Interviewer: The target is a helix-hairpin-helix DNA-binding motif class 1 domain-containing protein from unclassified Candidatus Rokubacteria: MIAVLLTPFPALGAQHSGSHEASASVPAVNINTADVKELMTLSGVGRKVAEKIVEYRQTHGPFKKPEELRKIDGIGAALWERNRDRIVIK

The starting nanobody, numbered sequentially rather than by an antibody scheme, is: QVQLVESGGGSVQAGGSLRLSCVASGDISNIIAVGWFRQAPGKEREGVAALFLATGNAYYADSVKGRFTVSLDNAKNTVYLQMNSLKPEDTALYYCAAISSTNGYIWDEDDYDYWGQGTQVTVSA

Modelled complex:
Amino acid sequence: MIAVLLTPFPALGAQHSGSHEASASVPAVNINTADVKELMTLSGVGRKVAEKIVEYRQTHGPFKKPEELRKIDGIGAALWERNRDRIVIK
Amino acid sequence: QVQLVESGGGSVQAGGSLRLSCVASGDISNIIAVGWFRQAPGKEREGVAALFLATGNAYYADSVKGRFTVSLDNAKNTVYLQMNSLKPEDTALYYCAAISSTNGYIWDEDDYDYWGQGTQVTVSA
Repeated sequence: MIAVLLTPFPALGAQHSGSHEASASVPAVNINTADVKELMTLSGVGRKVAEKIVEYRQTHGPFKKPEELRKIDGIGAALWERNRDRIVIK
Repeated sequence: QVQLVESGGGSVQAGGSLRLSCVASGDISNIIAVGWFRQAPGKEREGVAALFLATGNAYYADSVKGRFTVSLDNAKNTVYLQMNSLKPEDTALYYCAAISSTNGYIWDEDDYDYWGQGTQVTVSA
């Protein structure tokens, strides 16, 4: 337990166990603002799926929960789970 | 720059049909969707239909579903609005418009980047 990292200020995270967590070093993708190129940086998301993401938000309004991404044809549970730590809606 | 030019408006009796055309020119490679809007006298402008160019999917306002169809002719850079079973309440100035941003909502006119000048449709009882 690293108490020193918890006390002087709000740490950037709630706890620190290391600084090399892969998901923490990979840029977040805002699915409400990202263009097709940025959406394609998500694992398993090609151009056709990225275009469907954009079409969904442009027809239904912005995503209200990151989990709504699973409503997109081509985004199943496995793809969602691989990317969930990167997906934000701000 | 993108230019949009509507044509095909006119007068028709109720139950009739018209086909509107929207010809796009200029730097059209970034257009994501083309929408049709209409403004009746004394009313706010409202979205009627939209077509996403990449997927070919079309979306319609409830008031026109089953009567209006939007389609694309890629060779002519033209989007059509086929209007069947026309009613007097369809009388309006019809506009085509285009979204080039991935952040626009198809039913919000403020999110459309390019607009035509409009073509009048008049449906008499």

Designer: Every structure and binding effect here is computed, not measured.

Interviewer: Is Y59R with N103D harmful or helpful to the complex?

Designer: Very harmful, by prediction. In the parent, CDR2's Tyr59 hydrogen-bonds to target Glu55 and rests against it and Thr59, while CDR3's Asn103 hydrogen-bonds to target Arg57. The mutant cannot be placed reliably, and neither replacement can be blamed alone.

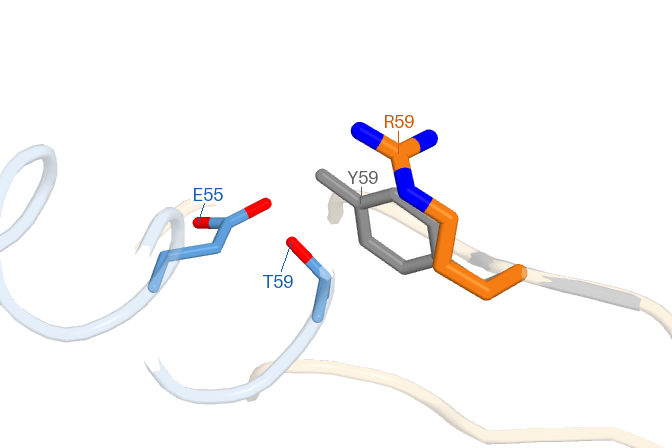
Y59R is overlaid on the parent's pose, with the old side chain gray, the new one orange, and target Glu55 and Thr59 blue. These views use one predicted model apiece and draw its polar contacts as dashes; a bond that most other predictions lack is treated as absent in the text.

Interviewer: Is the binder improved by N103A with I106V?

Designer: It appears not; predicted binding worsens. Ala103 cannot keep the hydrogen bond to target Arg57. Val106 retains isoleucine's backbone bond to target Gln58 and its contact with Gln58 and Thr59. Both side chains shrink, so either may cover the target less well.

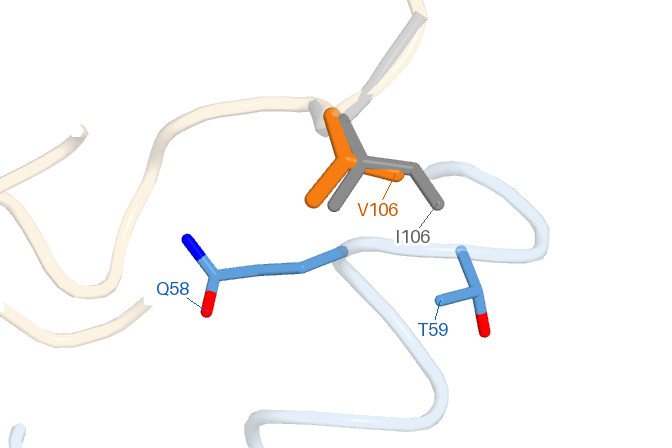
I106V is shown with target Gln58 and Thr59.

Interviewer: Is the Y105R mutant a stronger binder?

Designer: No, it is predicted to be weaker. CDR3's Tyr105 lies against target Gln58, Thr59 and Gly61, whereas arginine only grazes Gln58. Binder Phe52 and Ile106 also lose some packing. A flexible, charged side chain may suit this uncharged patch poorly.

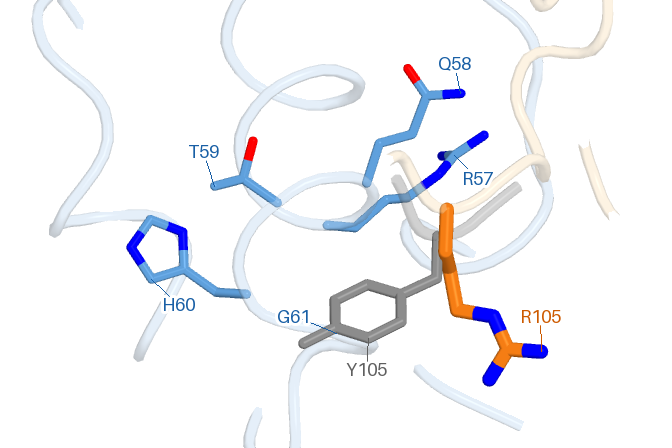
Y105R is shown with target Arg57 through Gly61.

Interviewer: Explain briefly how Y105G changes binding.

Designer: It erodes predicted binding. Glycine hardly reaches target Gln58, and probably suffers from having no side chain to replace the ring's packing.

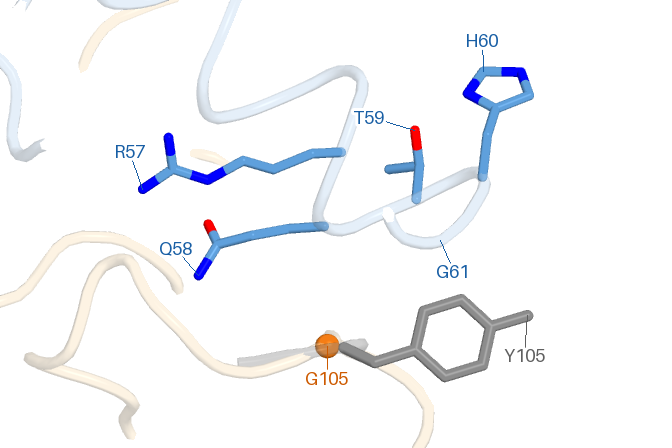
Y105G is shown with target Arg57 through Gly61.

Interviewer: Do N57K and Y59N together harm or help?

Designer: They harm the modelled complex. Both CDR2 positions lose their hydrogen bonds to target Glu55. Lys57 still leans on that glutamate, but its opposite charge apparently does not compensate. The short Asn59 only brushes target Thr59, and binder Phe52 loses its contact there.

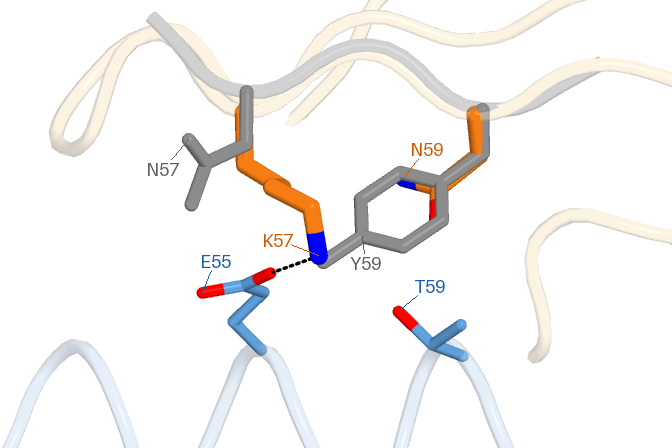
N57K and Y59N are shown with target Glu55 and Thr59.

Interviewer: Does N103S with G104M improve the binder?

Designer: It appears not; computed binding is far worse. The parent bonds to target Arg57 through Asn103 and to target Gln58 through Gly104's backbone, while the mutant has no dependable pose. The loop may need glycine's flexibility, though this pair cannot establish that.

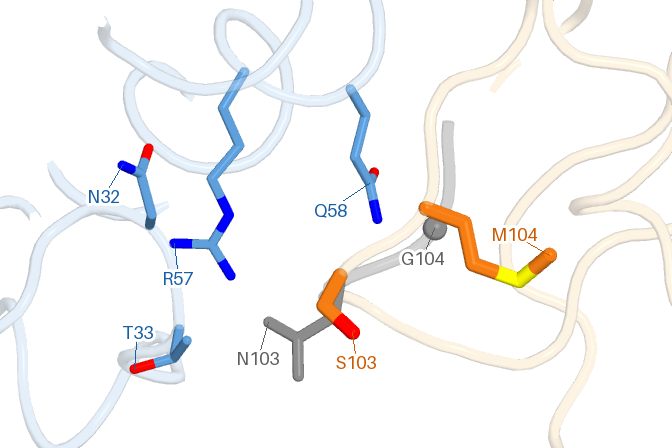
N103S and G104M are shown with target Asn32, Thr33, Arg57 and Gln58.

Interviewer: Does the mutant with F52D and S101R bind more strongly?

Designer: No, it is predicted to bind far more weakly, in no clear orientation. In the parent, CDR2's Phe52 covers target Glu55, Gln58 and Thr59, and CDR3's Ser101 bonds to Gln58 through its backbone. Aspartate would put negative charge near Glu55, but the arginine may also contribute.

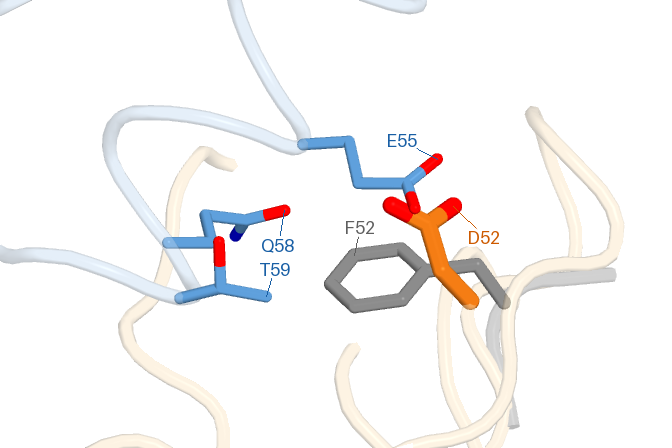
F52D is overlaid on the parent's pose beside target Glu55, Gln58 and Thr59.

Interviewer: How does F52L change binding?

Designer: It weakens modelled binding. Leucine keeps only the packing against target Glu55. Binder Thr55 and Ser101 lose their hydrogen bonds and Tyr59 loses packing on Glu55, although binder Thr102 gains a bond to target Thr33's backbone. The broad ring seems to help seat its neighbours.

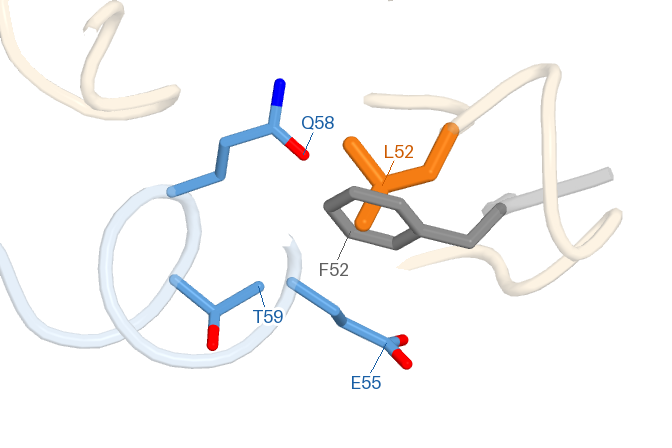
F52L is shown with target Glu55, Gln58 and Thr59.

Interviewer: Is S101M harmful or helpful?

Designer: Harmful, in the prediction. The backbone bond to target Gln58 survives, but binder Thr102 leaves target Val54 and binder Asn103 loses its bond to target Arg57. The larger side chain may shift CDR3.

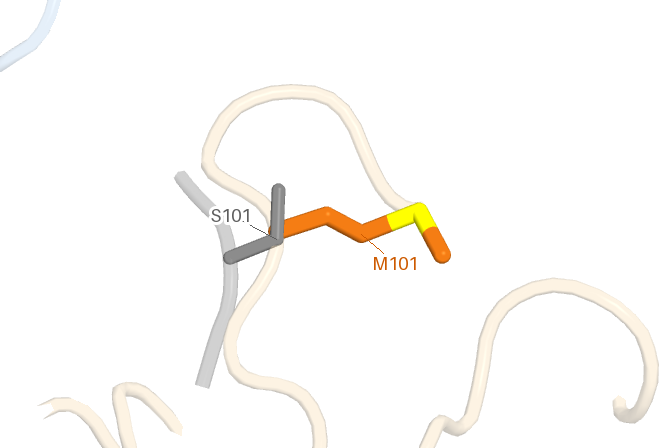
S101M is shown with no target residue close enough to draw.

Interviewer: Is the binder improved by A54S with T55S?

Designer: It appears so; predicted binding improves, and this mutant becomes the parent. In CDR2, Ala54 scarcely meets target Glu51, whereas Ser54 hydrogen-bonds to it. Ser55 keeps threonine's bond to target Glu55 without its packing. Pairing a new hydroxyl with a carboxylate plausibly helps, though neither replacement is isolated.

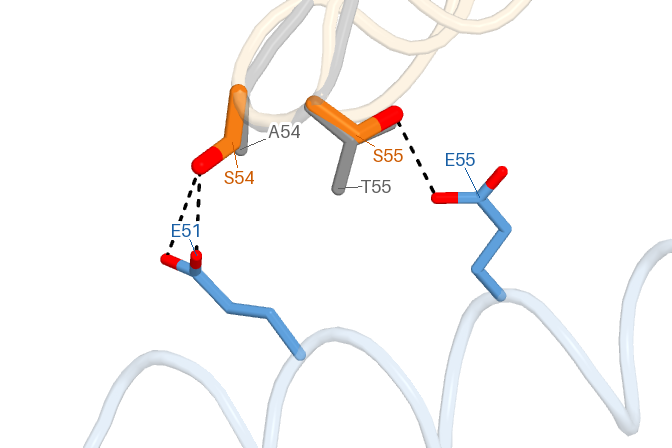
A54S and T55S are shown with target Glu51 and Glu55.

Interviewer: Is the N103L mutant a stronger binder?

Designer: Yes, it is predicted to be stronger, and it is carried forward. Position 103 trades its hydrogen bond to target Arg57 for packing against target Thr33, while binder Thr102 loses contact with target Asp35. Nonpolar contact with this target loop may be worth more than a polar bond that competes with water.

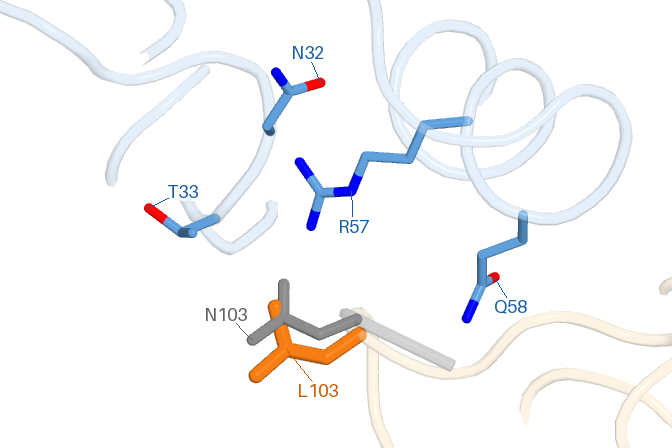
N103L is shown with target Asn32, Thr33, Arg57 and Gln58.

Interviewer: What does F52I do to binding?

Designer: It lowers predicted binding. Isoleucine touches target Glu55 and Thr59 but, like leucine, misses Gln58, suggesting that the ring's reach matters. Binder Ser54 loses its bond to target Glu51, and binder Thr102 loses its backbone bond to Gln58 while gaining a bond to target Arg57.

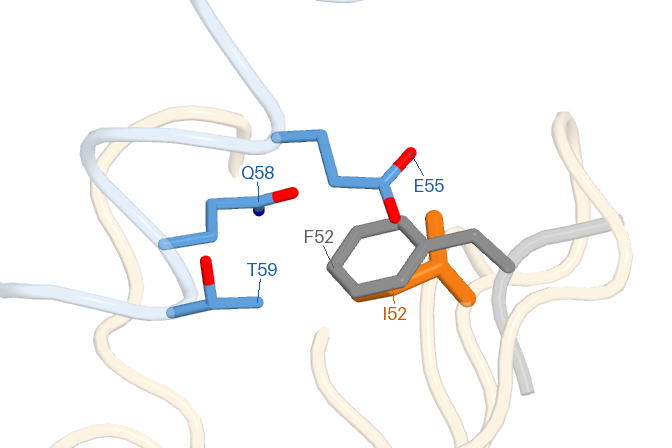
F52I is shown with target Glu55, Gln58 and Thr59.

Interviewer: Is F52Y with G104R harmful or helpful?

Designer: Very harmful, as modelled. Tyr52 hydrogen-bonds to target Gln58 but packs only against Glu55, and Arg104 loses glycine's backbone bond to Gln58. Binder Leu103 gains contact with Gln58, yet binder Ser101 and Thr102 each lose a backbone bond, and Thr102 leaves target Val54. CDR3 seems displaced, and either replacement could be responsible.

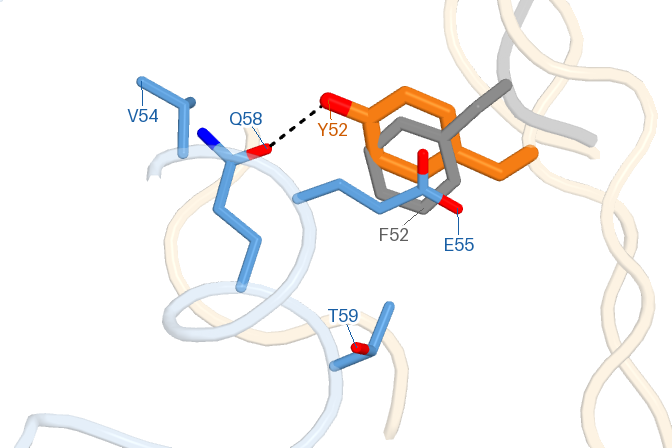
F52Y is shown with target Val54, Glu55, Gln58 and Thr59.

Interviewer: Does Y105L with D111G improve the binder?

Designer: It appears so; computed binding improves, making this the parent. Tyr105 spans target Gln58 through Gly61, while Leu105 rests on Gln58 alone. CDR3 position 111 has no steady target contact before or after. Binder Thr102 regains packing on target Asp35 and a bond to Arg57, while binder Phe52 loses target Thr59. These contacts do not clearly explain the gain or show which replacement supplies it.

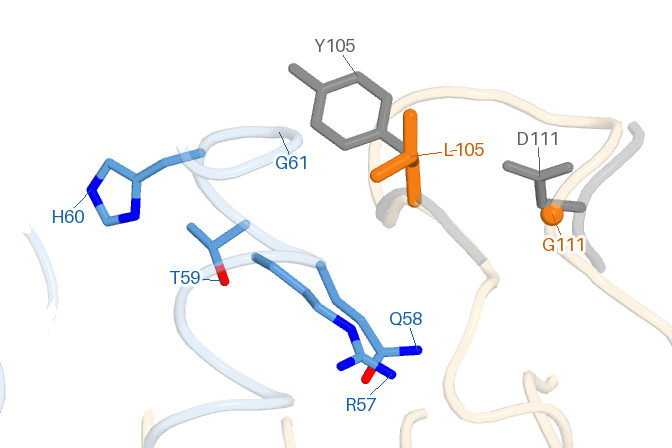
Y105L and D111G are shown with target Arg57 through Gly61.

Interviewer: Is the T102F mutant a stronger binder?

Designer: No, it is expected to be weaker. Thr102 fits against target Asp35 and Val54, bonding to Arg57 by its hydroxyl and to Arg57 and Gln58 by its backbone. Phenylalanine lies on target Ala34 and Asp35 and keeps only the Gln58 bond, so a small polar residue seems to fit better.

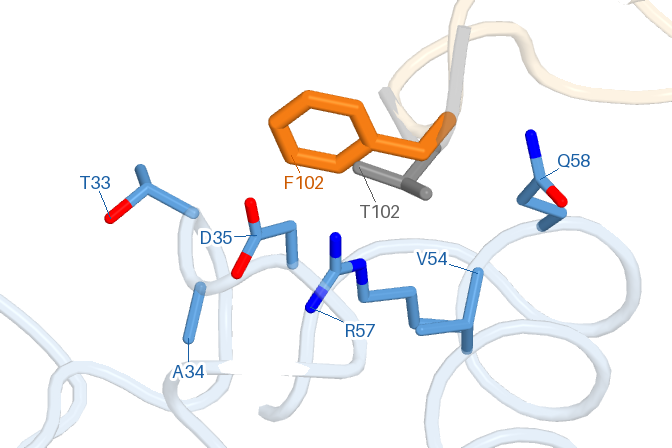
T102F is shown with target Thr33, Ala34, Asp35, Val54, Arg57 and Gln58.

Interviewer: Explain how S55R with Y59W changes binding.

Designer: It sharply erodes predicted binding, leaving no trustworthy pose. The parent's Ser55 and Tyr59 both hydrogen-bond to target Glu55. Exchanging their hydroxyls for bulkier groups may crowd that site, though the two effects cannot be separated.

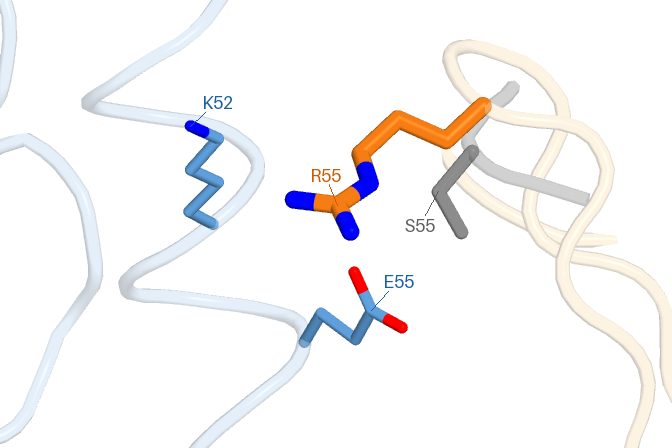
S55R is shown with target Lys52 and Glu55.

Interviewer: Which design is best overall?

Designer: The one carrying A54S, T55S, N103L, Y105L and D111G, which has a confidently modelled interface and is predicted to bind far better than the start: QVQLVESGGGSVQAGGSLRLSCVASGDISNIIAVGWFRQAPGKEREGVAALFLSSGNAYYADSVKGRFTVSLDNAKNTVYLQMNSLKPEDTALYYCAAISSTLGLIWDEDGYDYWGQGTQVTVSA

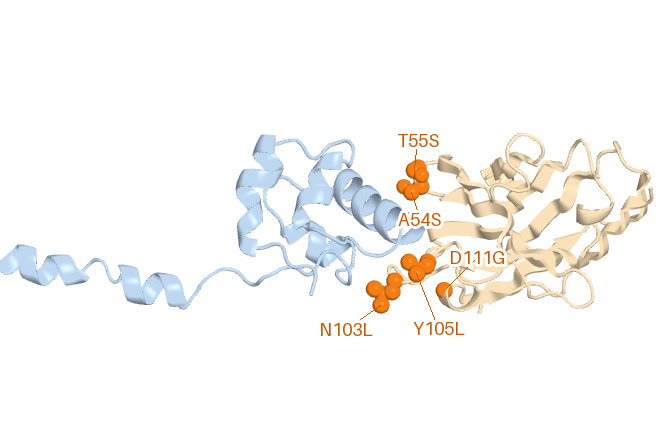
The whole complex shows the target pale blue and the binder pale orange, with side chains that differ from the start as orange spheres.

Interviewer: What does this target want from a binder?

Designer: The predictions favor neutral hydrogen-bond donors in CDR2 facing the target's helical glutamates: Ser54 for Glu51, and Ser55, Asn57 and Tyr59 for Glu55. Beside them, binder position 52 does best as phenylalanine, reaching both Glu55 and Gln58.

In CDR3, they favor a loop that holds target Gln58 through the backbones of Ser101, Thr102, Gly104 and Ile106, with Thr102 also bonding to target Arg57 and nonpolar Leu103 against target Thr33. Binder position 105 suits a side chain that packs, either tyrosine or, together with Gly111, leucine.

They disfavor leucine or isoleucine at binder position 52, bulk at 101 or 102, and glycine or arginine at 105. Every mutant adding charge at the interface or replacing Gly104 also fares worse, though most of that evidence comes from paired replacements.